# Nanobody design against a DUF6160 protein

The target was a DUF6160 domain-containing protein from Marinobacteraceae, possibly one domain of a longer chain. Its site combined a strand surface rich in acidic residues with neighboring loops carrying alanines, a proline and a phenylalanine.

Target sequence: MKGLKKIALATAVAAMPFAAHADLKALDDTAMGNVTGQAGVTIELETQVSIGTFTYTDEGSFNVNDIVLGGSGVAGGPGTNLLDDLYIDIDVEADGDAVIHVGSISGAPIDWGMTAGSMELVAADGSESTTLVSNLSGWGNLGQLDIRVDTATDELQLDVLFNVVDMDFDVEFLGVGIRDMAIYGAGYIAAPSAATAFAYADVHVYKGDGLGASTMTDVLRIDIADISMDVSIGAIEIGGTSIGSIAMQNLTISDTTLAVYGHD

Starting nanobody: QVQLQESGGGLVQPGGSLRLSCTASESIPNLLAEGWYRQISGKERELVARIRVRIGYADYSDSVKGRFTITRDNTKNTVYLQMNSLKRGDTAVYYCNAQYFTLSGDQDIWGQGTQVTVSS

A model of the two together, with the target as the first chain:
Amino acid sequence: MKGLKKIALATAVAAMPFAAHADLKALDDTAMGNVTGQAGVTIELETQVSIGTFTYTDEGSFNVNDIVLGGSGVAGGPGTNLLDDLYIDIDVEADGDAVIHVGSISGAPIDWGMTAGSMELVAADGSESTTLVSNLSGWGNLGQLDIRVDTATDELQLDVLFNVVDMDFDVEFLGVGIRDMAIYGAGYIAAPSAATAFAYADVHVYKGDGLGASTMTDVLRIDIADISMDVSIGAIEIGGTSIGSIAMQNLTISDTTLAVYGHD
Amino acid sequence: QVQLQESGGGLVQPGGSLRLSCTASESIPNLLAEGWYRQISGKERELVARIRVRIGYADYSDSVKGRFTITRDNTKNTVYLQMNSLKRGDTAVYYCNAQYFTLSGDQDIWGQGTQVTVSS
Repeated sequence: MKGLKKIALATAVAAMPFAAHADLKALDDTAMGNVTGQAGVTIELETQVSIGTFTYTDEGSFNVNDIVLGGSGVAGGPGTNLLDDLYIDIDVEADGDAVIHVGSISGAPIDWGMTAGSMELVAADGSESTTLVSNLSGWGNLGQLDIRVDTATDELQLDVLFNVVDMDFDVEFLGVGIRDMAIYGAGYIAAPSAATAFAYADVHVYKGDGLGASTMTDVLRIDIADISMDVSIGAIEIGGTSIGSIAMQNLTISDTTLAVYGHD
Repeated sequence: QVQLQESGGGLVQPGGSLRLSCTASESIPNLLAEGWYRQISGKERELVARIRVRIGYADYSDSVKGRFTITRDNTKNTVYLQMNSLKRGDTAVYYCNAQYFTLSGDQDIWGQGTQVTVSS
């Protein structure tokens, strides 16, 4: 199994520890056997996840503290604290492609919420730290998430319909507050409607060469085939006082390629 | 209002083939899937084939798997159902469906239906 196909299957398997911390309907051994390549599998999921500290370490560290992910109620939205009403279909097609679909059991939007207490940089010896972000809280909706691992091209394809209804956070080290950030579909600000209420993103991930004159090989490539959205920020606060708002209408990102690799 | 127009139904002998077409009158925002359902006389409407339009994943009922193929032409807002090796049991009214997503959740648009009759 190619590396991207293994990553997609490992993503489904890696979700099993979170199921042990949530009220997940049990899968029998036959269903798990079928995930490995014989028939499709459906996972229905209800969960709330808490992470005390997430740490990325290079020489120093980047920490995200007090993470909660669940339904929109986690961040004061209209739903419960439980991320629920979703199913995950996992299929392997005749050509060996893996297809993963996340959808709504009821057909209603899947509301989500998240909070984080802080995001900080810490020196290698622990003597210095800077808080970048604090008091992150936001909620929104997922319309769908589709993932394909294409075995002919060795490519991960991601397609998502989503929105962000309300997100607030502080850029702590600058004393700046971001209030009522929202992300909707293109055209929503000009003409709000149920149909324009969703943004979408279409992203492809694969291995390739560096860009242009770069001599790098076998790096992570990310193609942004299509992103379409409206973005707004209700208030930017400095010293507790609003200095204004931002609107970005018809934000479109296409034909965009990133090459991502480590450096020494 | 977006409308779905089916065509391609008709009378065919057992073992024959038909190709159904369904064209949307305009682009459907947040389109998730398009598909074909059928209503056999005296029975409830049932799924025949469905395609998730963004990633091209097709799903088929067991009774048609291997005989029917669903495809989509994104430039024409048209979905096709190629029906091969037709059987008398495939006789039904075939309905086109489009599924799209809004804040009100999943929404469906239905065609008026096209008759397929398989008889000798």

Numbering is sequential along each chain, not by an antibody scheme, and all changes were in the nanobody. Every structure and binding effect here was computed, reflecting a prediction model's scoring of the interface rather than a measurement.

## 1. G56R and G105S

G56 in CDR2 only grazed target R148, and G105 in CDR3 brushed target G107, A108 and P109. With G56R and G105S, predicted affinity was lower, and the starting design stayed. No reliable pose emerged. An arginine beside R148 may have been repelled, though neither change was tested alone.

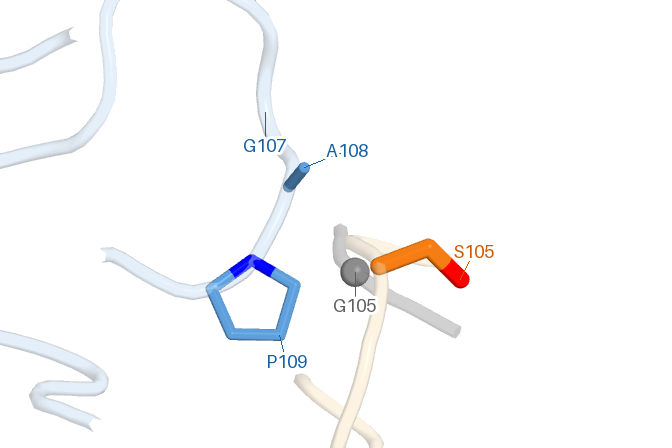
G105S laid onto the earlier pose near target G107, A108 and P109, with the old side chain gray, the new orange and target residues blue. In every panel, a dashed line is a polar contact in that particular model; the description keeps to bonds found in a majority of the models.

## 2. N30F and R54Y

N30 in CDR1 hydrogen-bonded to the backbone of target A195, while R54 in CDR2 lay against target Y200 and formed a salt bridge with D159. The N30F and R54Y variant was far inferior by the score and was dropped. It could not be placed confidently. Losing the charge that paired with D159 was a plausible cause.

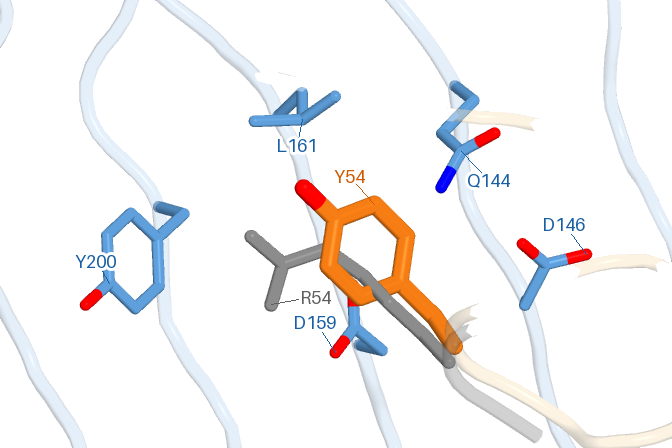
R54Y laid onto the earlier pose near target D159 and Y200.

## 3. N30F and L103D

N30F, again replacing the partner of target A195, came with L103D in CDR3. L103 had rested on target A194, A197 and F198, with a backbone hydrogen bond to A194. The pair was computed to be unfavorable and was discarded. The pose was uncertain, but aspartate probably suited that nonpolar patch poorly.

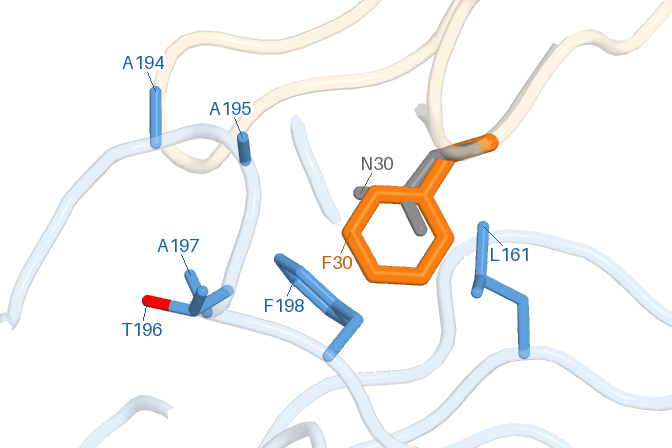
N30F near target L161, A195 and F198.

## 4. L103W and D106E

L103W enlarged the leucine on that patch, and D106E lengthened a CDR3 residue bonded backbone to backbone with target G107. This variant was predicted to bind more tightly and became the working design. W103 touched A194 and A197 but lost the hydrogen bond and F198, while E106 kept the G107 bond. Nanobody P29 gained target A195, and nanobody F101 exchanged target A108 for L161, so the benefit may have come from resettled loops.

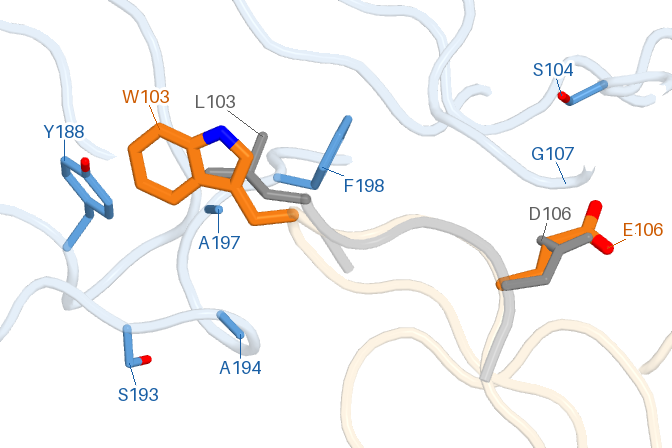
L103W and D106E with target G107, A194, A197 and F198.

## 5. R54N and G105A

R54N replaced the arginine paired with target D159, and G105A added a methyl group beside the target's G107 loop. Predicted affinity was much lower, and neither change was kept. As in step 2, no dependable pose remained, again suggesting that D159 needed a positive partner.

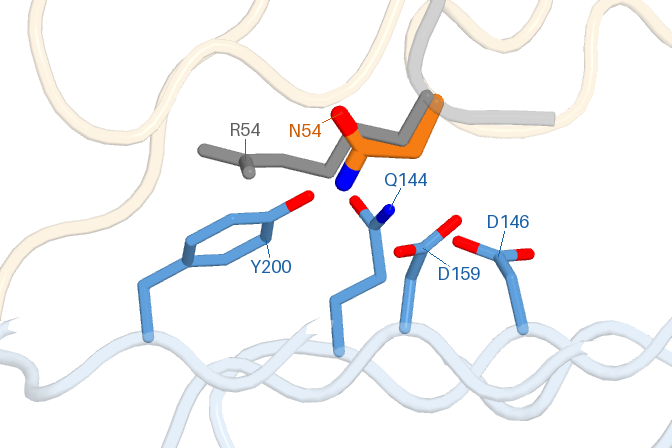
R54N near target D146, D159 and Y200.

## 6. D59E and F101M

D59 in CDR2 had no steady contact, whereas F101 in CDR3 sat against target P109, G143, L161 and F198. D59E with F101M was superior by the score, and both were carried forward. E59 still made no lasting contact, and M101 retained all but P109. Flexible methionine may have fitted this hydrophobic spot better than a rigid ring, although its effect was not isolated.

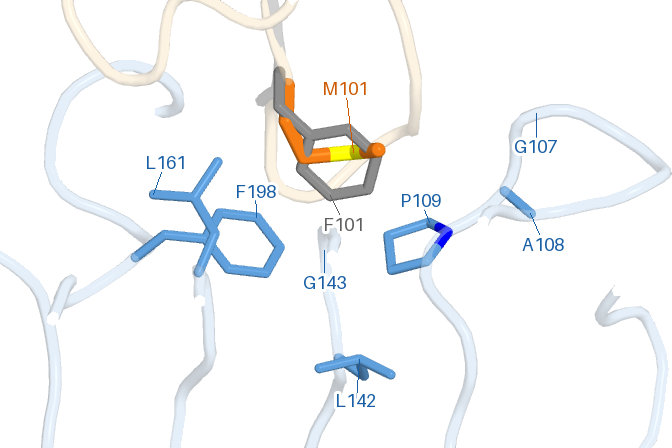
F101M among target P109, G143, L161 and F198.

## 7. N30L and G105T

N30L replaced a residue that now touched target L161 and F198 besides bonding to A195, and G105T altered the glycine skimming target G107. Predicted affinity was about the same, so the working design stood. L30 contacted the same three residues without the hydrogen bond, while T105 gained one to the G107 backbone. The effects may have offset each other.

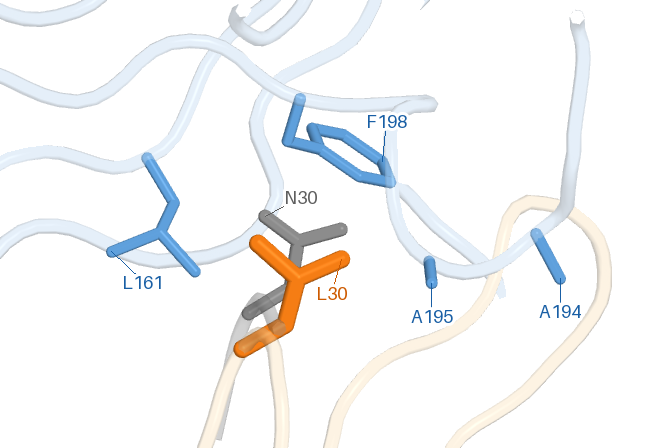
N30L beside target L161, A195 and F198.

## 8. G56W and W103Y

G56W put a large ring where glycine grazed target R148. W103Y shrank a side chain that by now covered target Y188, P192, S193, A194 and A197. The variant was predicted to bind more weakly and was set aside. W56 made a backbone hydrogen bond to R148, but Y103 lost Y188 and P192. Reduced coverage or bulk at 56 could have been responsible.

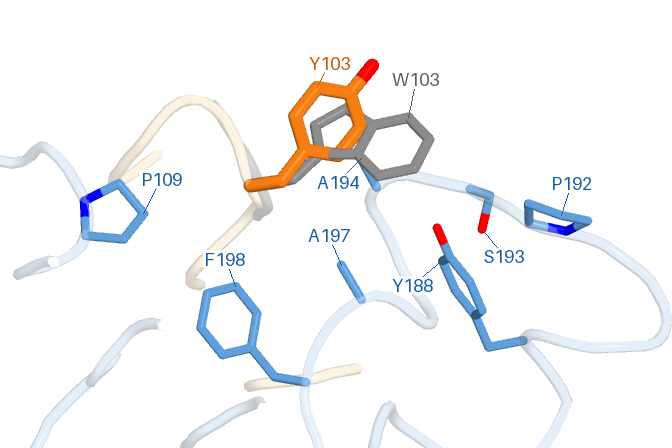
W103Y near target Y188, P192, A194 and A197.

## 9. L32S and Y57D

L32 in CDR1 leaned on target Q144, and Y57 in CDR2 lay across target D91, E93 and V99. L32S with Y57D was computed to be strongly unfavorable and was not adopted. Both smaller residues barely reached the target, R54 lost its salt bridge, and E106 no longer packed against G107. Lost bulk and a negative charge near E93 probably loosened the interface.

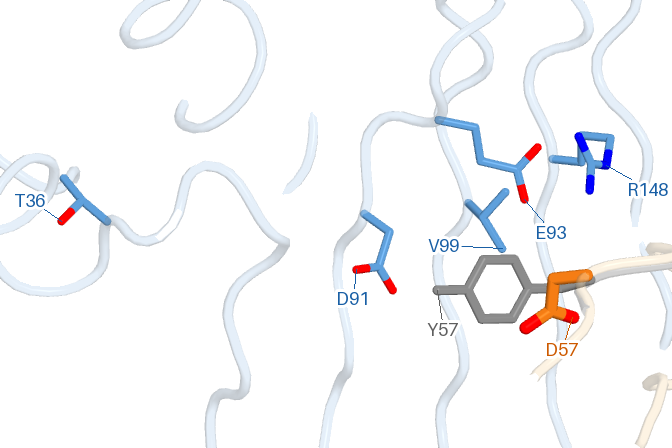
Y57D near target D91, E93, V99 and R148.

## 10. R52E and E106D

R52E reversed the charge of a CDR2 residue that formed a salt bridge with target D89 and touched target H101. E106D restored the starting residue at target G107. The result was far inferior by the score, leaving the working design unchanged. It had no trustworthy pose. Since D106 had been tolerated earlier, repulsion between E52 and D89 was the likelier cause.

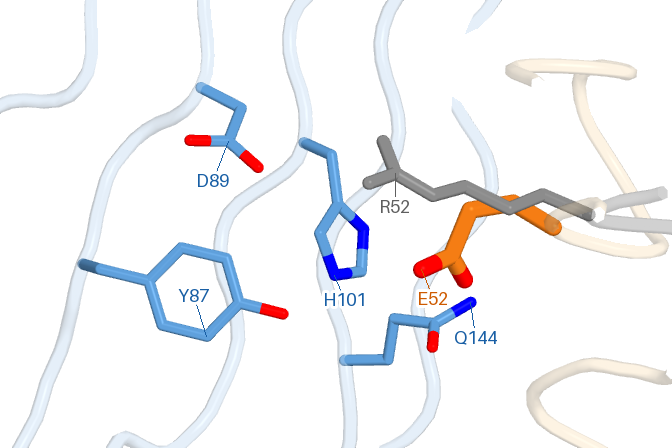
R52E near target D89 and H101.

## 11. Y57W and T102Y

Y57W enlarged the ring over target D91, E93 and V99, and T102Y enlarged a CDR3 residue touching target A194. The variant was predicted to bind far more weakly and was dropped. W57 lost E93, while Y102 still touched only A194. These modest shifts did not explain so large a decline.

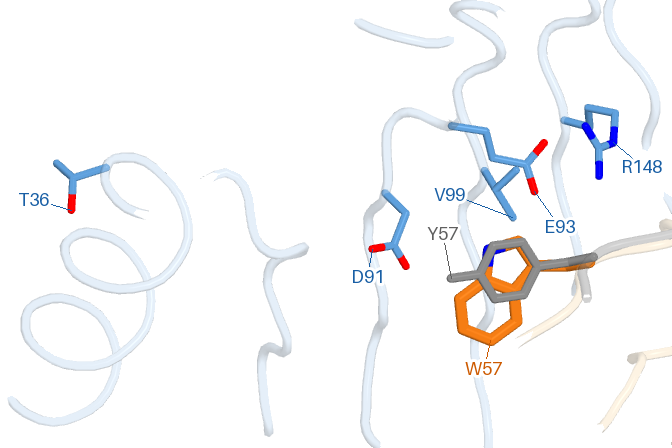
Y57W near target D91, E93 and V99.

## 12. L32M and I55V

L32M altered the contact with target Q144. I55V shortened a CDR2 residue that rested on target D146 and bonded through its backbone to R148. The pair was computed to be neutral and was not carried forward. Those contacts survived, and V55 also lay against R148, suggesting that similar hydrophobic residues could serve.

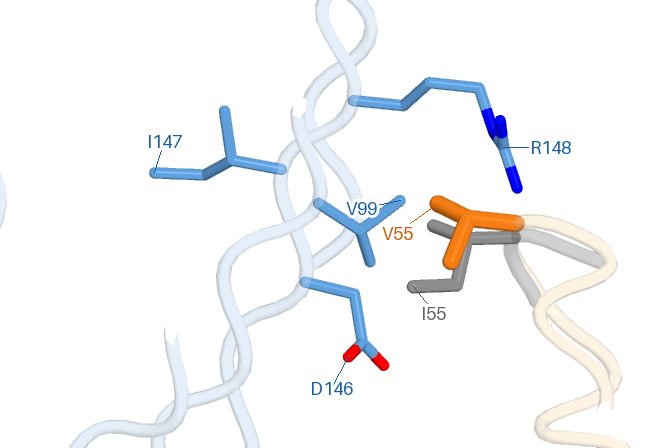
I55V beside target D146 and R148.

## 13. G56N and W103P

G56N replaced the glycine near target R148, and W103P replaced the ring spanning the target loop from Y188 to A197. Predicted affinity was higher, making this the working design. N56 bonded through its backbone to R148, and P103 sat on A194, A197 and F198. Nanobody N30 gained a hydrogen bond to the target A194 backbone, and nanobody A58 gained a backbone bond to target Q38. Proline may have steadied CDR3. Broad coverage at 103 was apparently unnecessary, and the R148 bond, also seen in step 8, did not guarantee a gain.

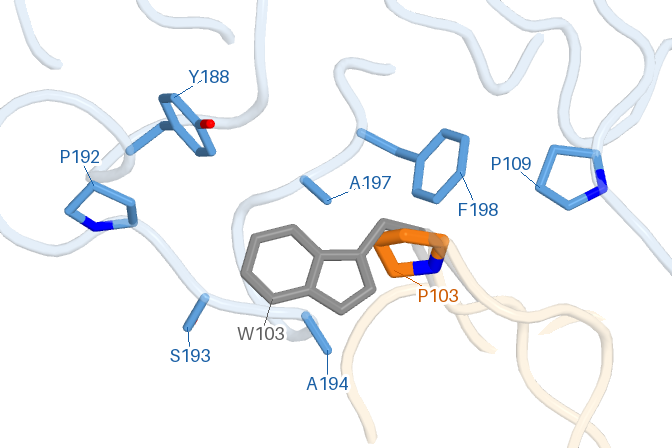
W103P near target A194, A197 and F198.

## 14. M101F and P103L

M101F and P103L restored two starting residues. M101 had touched target P109, G143, L161 and F198, and P103 had touched A194, A197 and F198. The reversal was inferior by the score and was not kept. Both positions retained their partners, and L103 and Y57 added hydrogen bonds to target A194 and E93, respectively. However, P29 lost A195, and N30 lost A194 and F198, so this CDR3 may have seated CDR1 less well.

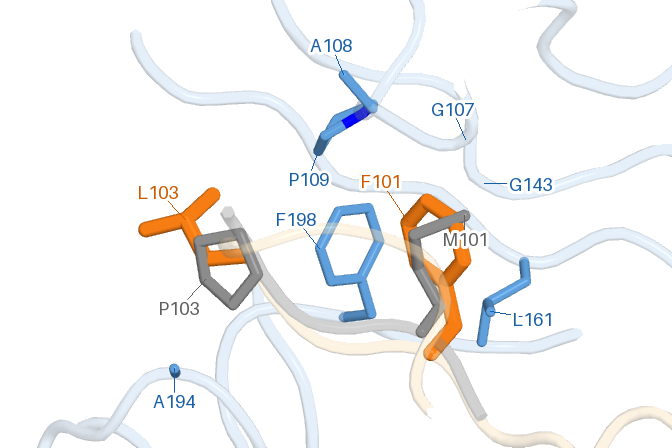
M101F and P103L with target P109, L161, A194 and F198.

## 15. N30W and G105D

N30W replaced the asparagine that bonded to target A194 and touched F198, while G105D put a charge beside the target's G107 loop. Predicted affinity was much lower, and the working design stayed. W30 made broader contacts, reaching target L161 and Y200, but D105 remained peripheral. A58 lost its bond to target Q38, and T102 lost A194. The large ring may have displaced the nanobody, or the added acid may have clashed with the acidic target.

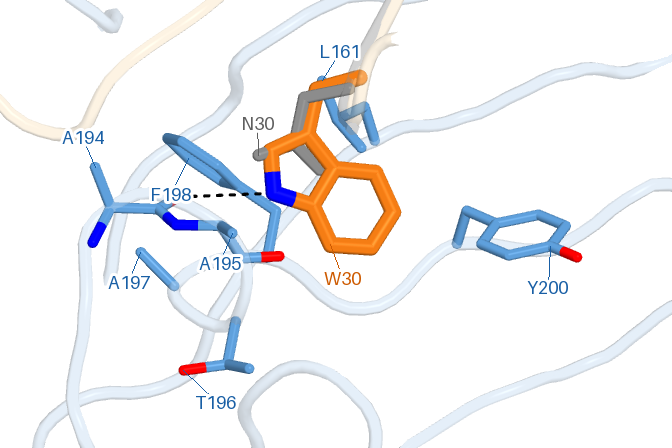
N30W among target L161, A195, F198 and Y200.

## What the predictions favor

The best design came from step 13 and carried G56N, D59E, F101M, L103P and D106E. Its modelled interface was confident, and its predicted affinity was far higher than the starting design's.

Final nanobody: QVQLQESGGGLVQPGGSLRLSCTASESIPNLLAEGWYRQISGKERELVARIRVRINYAEYSDSVKGRFTITRDNTKNTVYLQMNSLKRGDTAVYYCNAQYMTPSGEQDIWGQGTQVTVSS

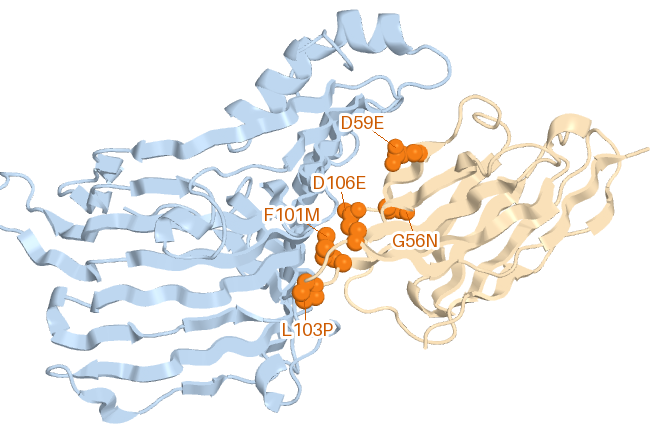
The final complex, with the target pale blue, the nanobody pale orange and changed side chains as orange spheres.

On the target's strands, the predictions favored nanobody arginines at 52 and 54 opposite D89 and D159, tyrosine at 57 over E93 and V99, and medium hydrophobic residues at 32 and 55 against Q144 and D146. Around target F198, they favored methionine at 101 with proline at 103. Backbone bonds from 55, 56, 58 and 106 completed the interface, with asparagine at 56 and glutamate at 106 in the best design.

The predictions argued against removing either arginine, placing acids at 52, 57, 103 or 105, or putting large side chains at 56 or aromatic rings at 30 or 102. All changes came in pairs, so these individual preferences remain inferences.